Designing a minibinder against a bacterial NUDIX domain-containing protein

The surface covered on this bacterial NUDIX domain-containing protein is a largely nonpolar patch of beta strands, bordered by the N-terminal segment and by a loop running into a helix. A 91-residue minibinder lays two helices across it. All structures and binding effects described here come from computation, and none has been measured.

Target sequence: MNWQLPVSVKGILLHQNEVILLKNDRLEWELPGGRLEPGEIPEDCLRREIREELGIACSVIHCVDVWVYEVIAGRHVLIVTYLCESNEIDRVKVSEEHSEWKGFDVDCIDDVPMPEGYKNSIKKVVRQER

Starting binder sequence: QLTEEEEIEEKEEELEEKIEAQEADTIQLVEQYHQNGRKLSEEQKSLYISLIVRNIDNIARLYRRLERVENGEGDEEEEEEEEEEEEELRQ

This is the structural model for those sequences.
């Protein structure tokens, strides 16, 4: 039996009541992060991806949420989401993989065009931090 | 008695089997969590999340052990990593 579940590790970076999001090539917003590689633990994956995508270092605090994202019919990715912190938010620079980044008011997250799983994870973090 | 090469191949096969088993267990946990989501209490959700993340961490450690064996470095880290994992679970 040879099963492999794709895992993506995502980070919630909060700054001044805003969450940092990236715009992907489907013109939707998403949390920063990416595919977990063999031998990589999720926290290291997230630090690597945030460095690659946003050009900053971060501290990984704890896992907040896990959910299954069906990207297209029959194609599933496990999303593992962590709360993160960074002292370098003012230095964010978008990599070539994304068209832009933006801070979104966490209290208005329902208006953002992105999958509901990300919105649910962000709301969970906001409830816990308050 | 096995040659050194045969011992390495046997250890690689053992680690590959452990990885496959842990992956299957993780898939089962994810399917249970996904299928039962609306029925789970917050405490049950937290437990599933913890178990899934723990299993993902274990799989990563198994891949690192496999890489060391493939490089001829032996499996000595197995004992240290297992002690750290047991201590963390007791916390």

Substitutions always refer to the binder. Each variant is built on and compared with the template, meaning the best design so far, which is initially the starting binder.

What is the predicted effect of H34W+A60H+R64W on binding?

Result: Negative, and strongly so. In the template, the binder's His34 on helix 1 rests against target Val68, while Ala60 and Arg64 on helix 2 meet the target loop at Gly39, with Ala60 also reaching Ile41. The variant has no reliable bound structure. Its new rings may crowd these sites, but none can be blamed individually.

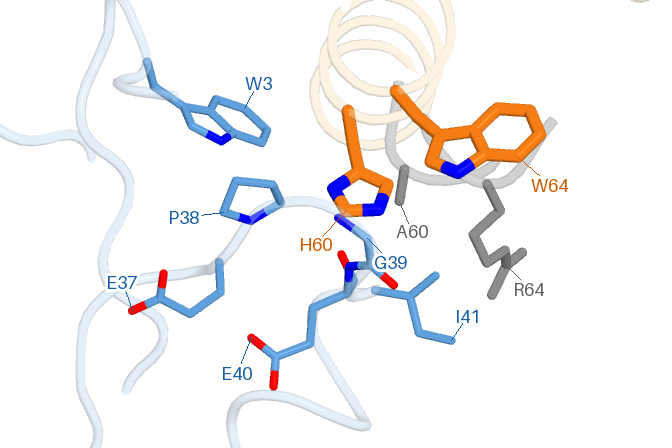
A60H and R64W near target Pro38, Gly39 and Ile41, with old side chains in gray, new ones in orange and target residues in blue. The close-ups each come from a single predicted structure, whose polar contacts are dashed; the text goes by what most predictions agree on, which may be fewer bonds.

Is the binder improved by I27V+Y33R+I56P?

Result: It appears not; predicted binding worsens sharply. The original side chains touch target Trp3, Val66 and Pro42, respectively, and the variant cannot be placed with confidence. Proline is a plausible culprit, since it lacks the backbone NH needed within helix 2.

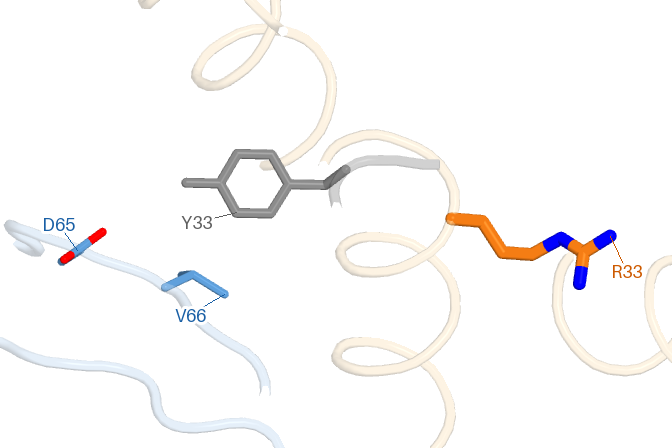
Y33R beside target Asp65 and Val66, overlaid on the template's pose.

If we make E20M+I27V+Y63N, do we lose affinity?

Result: No, predicted affinity is about the same. The binder's Val27 still meets target Trp3, Met20 drops a faint contact with target Met1, and Asn63 only grazes target Gly39 where tyrosine lay against Pro38. Neither isoleucine at 27 nor a ring at 63 seems essential. The template stays.

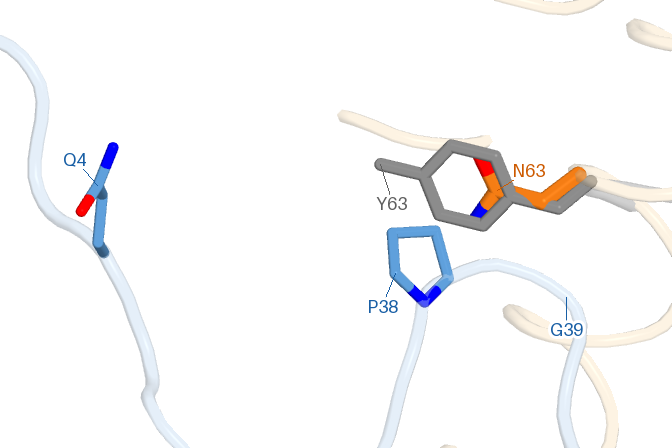
Y63N near target Gln4, Pro38 and Gly39.

Is there any binding benefit from E20V?

Result: No benefit and no harm are predicted. The binder's Glu20 only brushes target Met1, and valine finds no lasting partner, so there seems little at stake here. The template is unchanged.

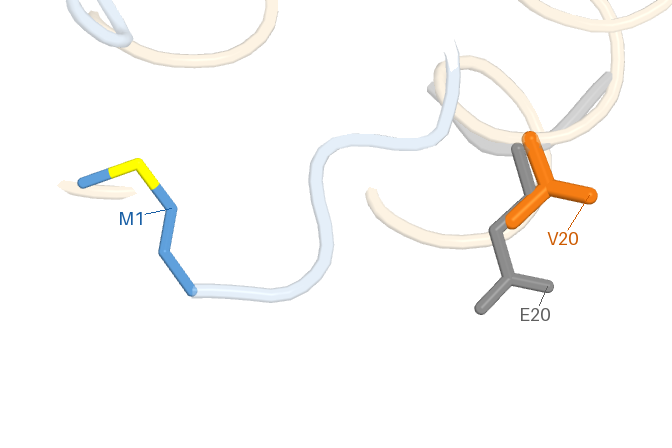
E20V near target Met1.

What does V30W do to predicted binding?

Result: Negative, by a wide margin. The binder's Val30 nestles against target Leu5 and Leu78, and tryptophan alone is enough to leave no credible complex. Although it suits the nonpolar chemistry, its large ring probably does not fit.

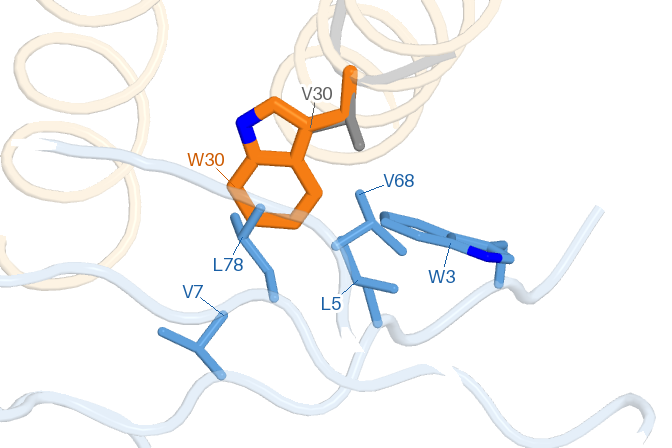
V30W among target Leu5, Val68 and Leu78, overlaid on the template's pose.

Does A24F+V30I+Y63E improve the binder?

Result: It appears not; modelled binding worsens. Phenylalanine at 24 loses alanine's marginal contact with target Met1, and the binder's Ile30 keeps target Leu78 but loses Leu5. Glu63 of the binder retains target Pro38 and hydrogen-bonds to the Gly39 backbone, while its His34 picks up target Trp67. These gains do not rescue the variant; extra bulk at 30 is one possible reason.

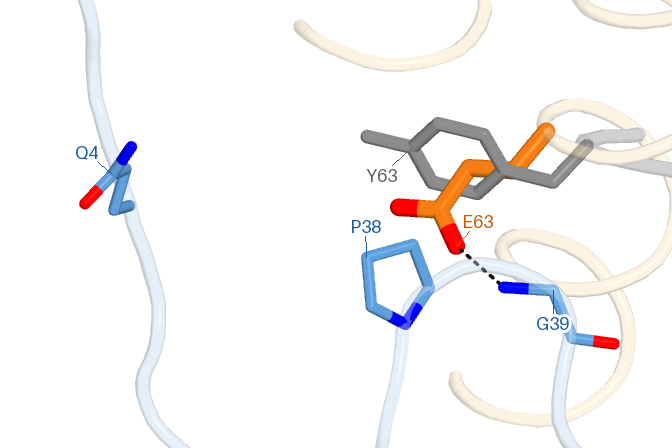
Y63E near target Pro38 and Gly39.

Do we lose affinity if we make V53I?

Result: No, affinity is predicted to hold. On helix 2, isoleucine keeps valine's contact with target Cys63 and extends to Val80. There appears to be room for the added carbon but no clear reward, so the template keeps valine.

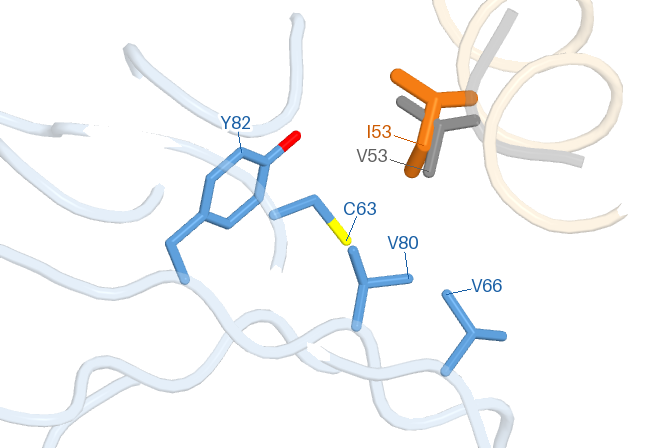
V53I near target Cys63 and Val80.

Does A60G+Y63R+R64M bring any binding benefit?

Result: None. It is a predicted liability. Glycine at 60 gives up alanine's contact with target Ile41 and scarcely reaches Gly39, and arginine at 63 lets go of target Pro38. The binder's Met64 still meets target Gly39, and its His34 gains a hydrogen bond to the target's Val66 backbone. A looser hold on the loop, perhaps with glycine destabilizing the helix, could explain the decline.

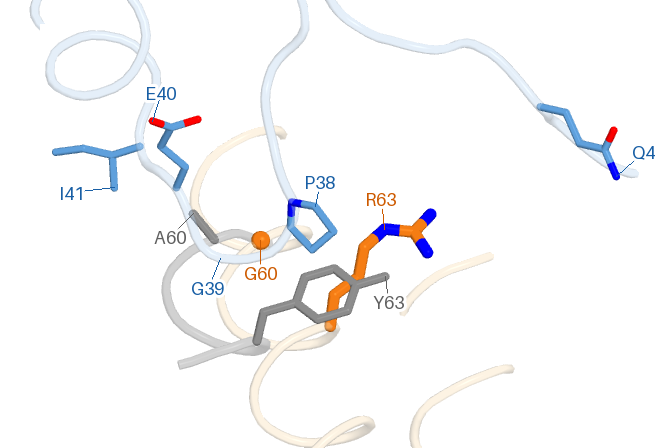
Y63R and A60G near target Pro38, Gly39 and Ile41.

What is the expected effect of E23K+I27L+Y63I?

Result: Negative, severely. The binder's Glu23 and Ile27 both lean on target Trp3, and its Tyr63 on target Pro38. The variant yields no dependable pose. Reversing a charge and reshaping its neighbor might disturb the fit around Trp3, but the cause is unresolved.

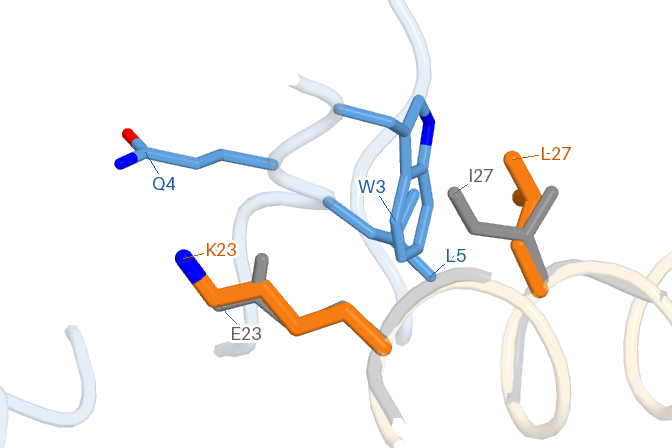
E23K and I27L near target Trp3 and Leu5, overlaid on the template's pose.

Is the binder improved by E23Q?

Result: It appears so; predicted binding strengthens. Glutamine on helix 1 lies against target Trp3 just as glutamate does, so the contacts do not explain the gain. A neutral amide may be easier than a charge to shield from water beside that ring. This variant becomes the template.

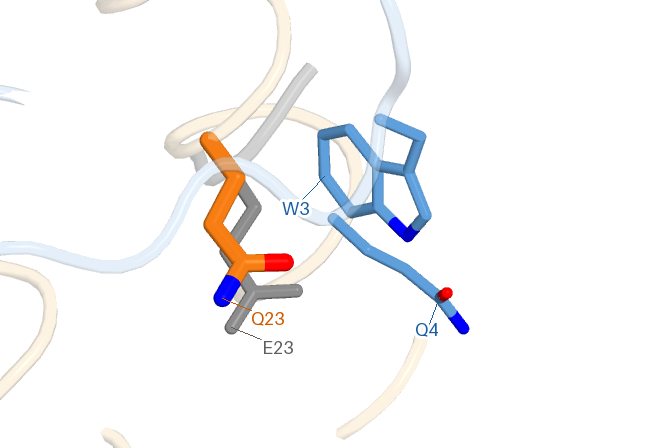
E23Q beside target Trp3 and Gln4.

If we make I19V+A24V+A60V, does affinity suffer?

Result: Yes, predicted affinity falls steeply, and no convincing complex forms. The binder's Ile19 and Ala24 have no stable target partners in the template, whereas its Ala60 sits against target Gly39 and Ile41. Suspicion therefore falls on branched valine crowding the loop, although the other substitutions could affect helix 1.

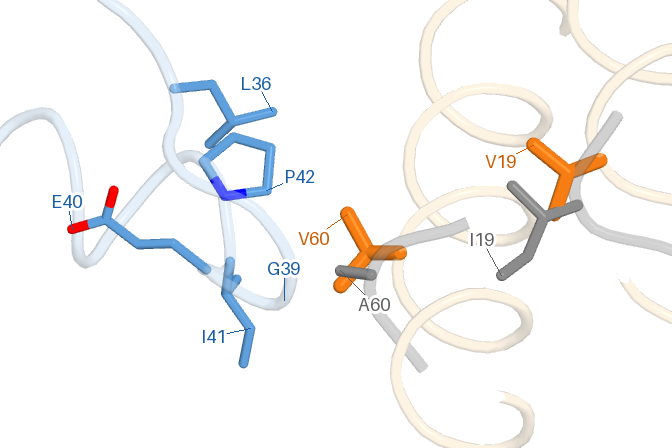
A60V and I19V, shown with target Gly39, Glu40, Ile41 and Pro42.

Is any binding benefit gained from V53W+I56F+R64H?

Result: None. The combination is a major predicted liability. In the template, these helix 2 positions touch target Cys63, Pro42 and Gly39, respectively, with Arg64 also hydrogen-bonding to the Gly39 backbone. The variant has no trustworthy placement, possibly because rings at 53 and 56 hold the helix off the surface.

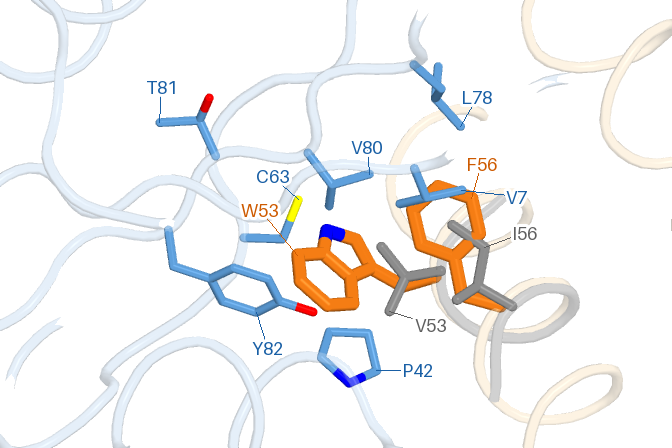
I56F and V53W near target Pro42, Cys63 and Val80, overlaid on the template's pose.

How does V30A+S46E+I56L affect predicted binding?

Result: Positive. At binder position 46, where serine has no steady partner, glutamate forms a salt bridge with target Lys124. Leucine at 56 keeps target Pro42 and adds Val7. Alanine at 30 trades valine's contact with target Leu78 for light touches on Leu5, Val68 and Leu78. The binder's Glu31 also gains target Trp3, and its Ala60 gains target Glu40.

Charge pairing and a better nonpolar fit may both contribute, though their shares cannot be separated. All three substitutions enter the template.

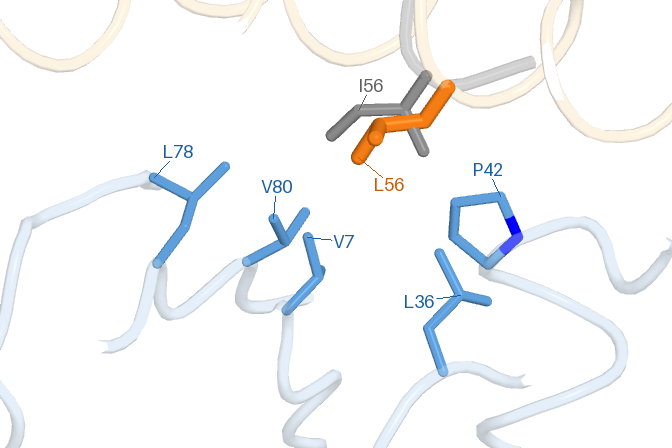
I56L among target Val7, Pro42 and Val80.

Is the binder any better with A30I+A60Q+R64K?

Result: It appears not; computed binding is far worse, with no reliable pose. The substitutions enlarge the binder's Ala30, near target Leu78, and its Ala60, against target Gly39, Glu40 and Ile41. They also replace the arginine that hydrogen-bonds to the Gly39 backbone. Crowding would fit the earlier variants at 30 and 60, but remains an inference.

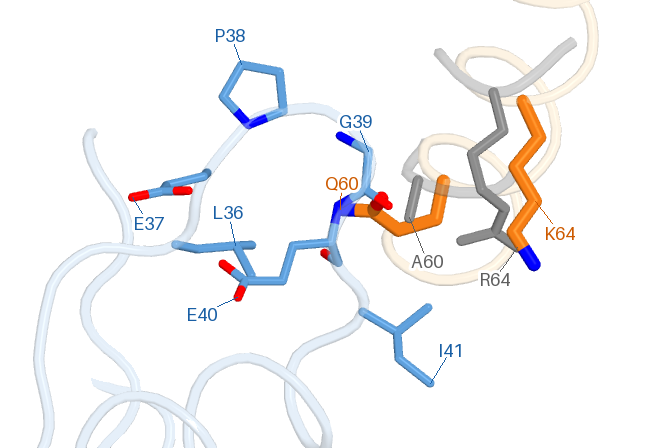
A60Q and R64K along target Gly39, Glu40 and Ile41, overlaid on the template's pose.

Do we give up affinity with Y33K+H34Q+Y63F?

Result: No, we are predicted to gain it. Where the binder's Tyr33 rests on target Val66, lysine forms a salt bridge with target Asp65 and a hydrogen bond to the Val66 backbone. Glutamine at 34 preserves histidine's contact with target Val68 and adds a hydrogen bond to its backbone. Phenylalanine at 63 keeps target Pro38 but loses Gly39. Elsewhere, the binder's Ile52 gains target Val66 and its Glu31 leaves target Trp3.

Flexible polar side chains plausibly suit this strand's acidic side chain and available backbone groups, although no substitution is tested alone. All three are carried forward.

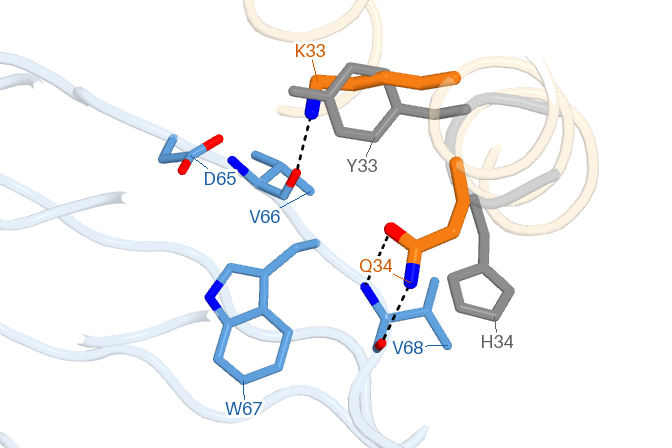
Y33K and H34Q along target Asp65, Val66 and Val68.

Is there a binding benefit from T26V?

Result: The prediction is no benefit, no harm. Threonine and valine are similar in shape, and on helix 1 each only skims target Leu78, so exchanging a hydroxyl for a methyl seems to matter little. The template keeps threonine.

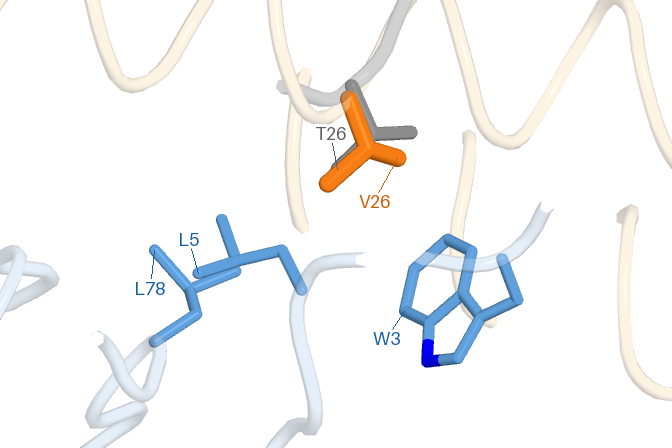
T26V near target Trp3, Leu5 and Leu78.

What is the modelled effect of L56F+A60Y+F63L?

Result: Negative, heavily. The binder's Leu56 fits against target Val7 and Pro42, its Ala60 against the loop around Gly39, and its Phe63 against Pro38. The variant cannot be positioned confidently. Rings at 56 and 60 may be too bulky, and the template stands.

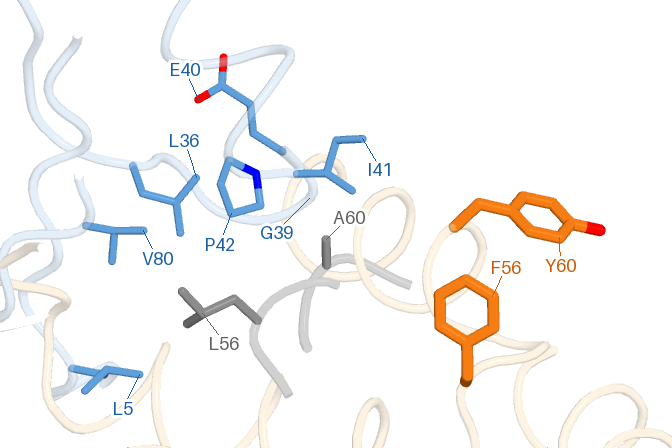
L56F and A60Y near target Gly39, Ile41 and Pro42, overlaid on the template's pose.

The best design overall carries E23Q+V30A+Y33K+H34Q+S46E+I56L+Y63F. It is predicted to bind far better than the starting binder, with a confidently modelled interface.

Final binder sequence: QLTEEEEIEEKEEELEEKIEAQQADTIQLAEQKQQNGRKLSEEQKELYISLIVRNLDNIARLFRRLERVENGEGDEEEEEEEEEEEEELRQ

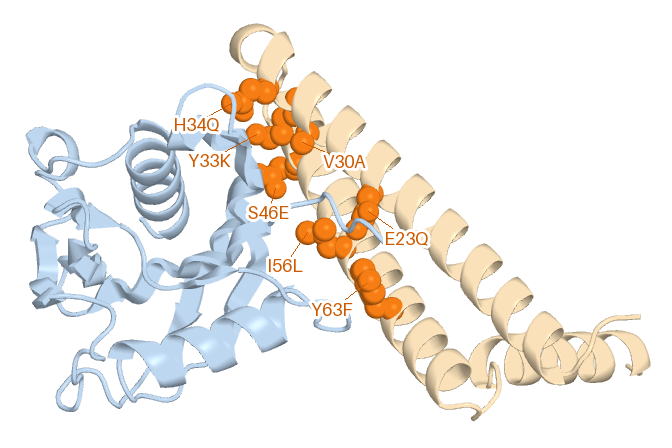
The whole final complex, with the target in pale blue, the binder in pale orange and side chains that differ from the start as orange spheres.

The predictions favor a nonpolar center built from modestly sized side chains. On helix 2, the binder's Ile49, Ile52 and Val53 cover target Cys63, Asp65 and Val66, while its Leu56 meets target Val7 and Pro42. At the target loop, they favor keeping alanine at 60 and arginine at 64, with phenylalanine against Pro38 at the somewhat more tolerant position 63.

Around this center, the favored binder residues are polar: Lys33 for target Asp65 and the Val66 backbone, Gln34 for the target's Val68 backbone, and Glu46 for target Lys124. These arrive in combinations, so their individual worth is uncertain. Toward the target's N-terminus, the binder's Glu16 and Glu20 touch Met1 and its Ile27 touches Leu5. Glutamine at 23 is the only substitution predicted to help on its own, though its Trp3 contact is not among those seen in the final model.

The clearest thing to avoid is bulk at binder position 30, where the predictions favor a small side chain and tryptophan alone is very damaging. Replacing Ala60 or Arg64, putting tryptophan at 53, or putting phenylalanine or proline at 56 also accompanies poorer predicted binding each time, though always alongside other substitutions.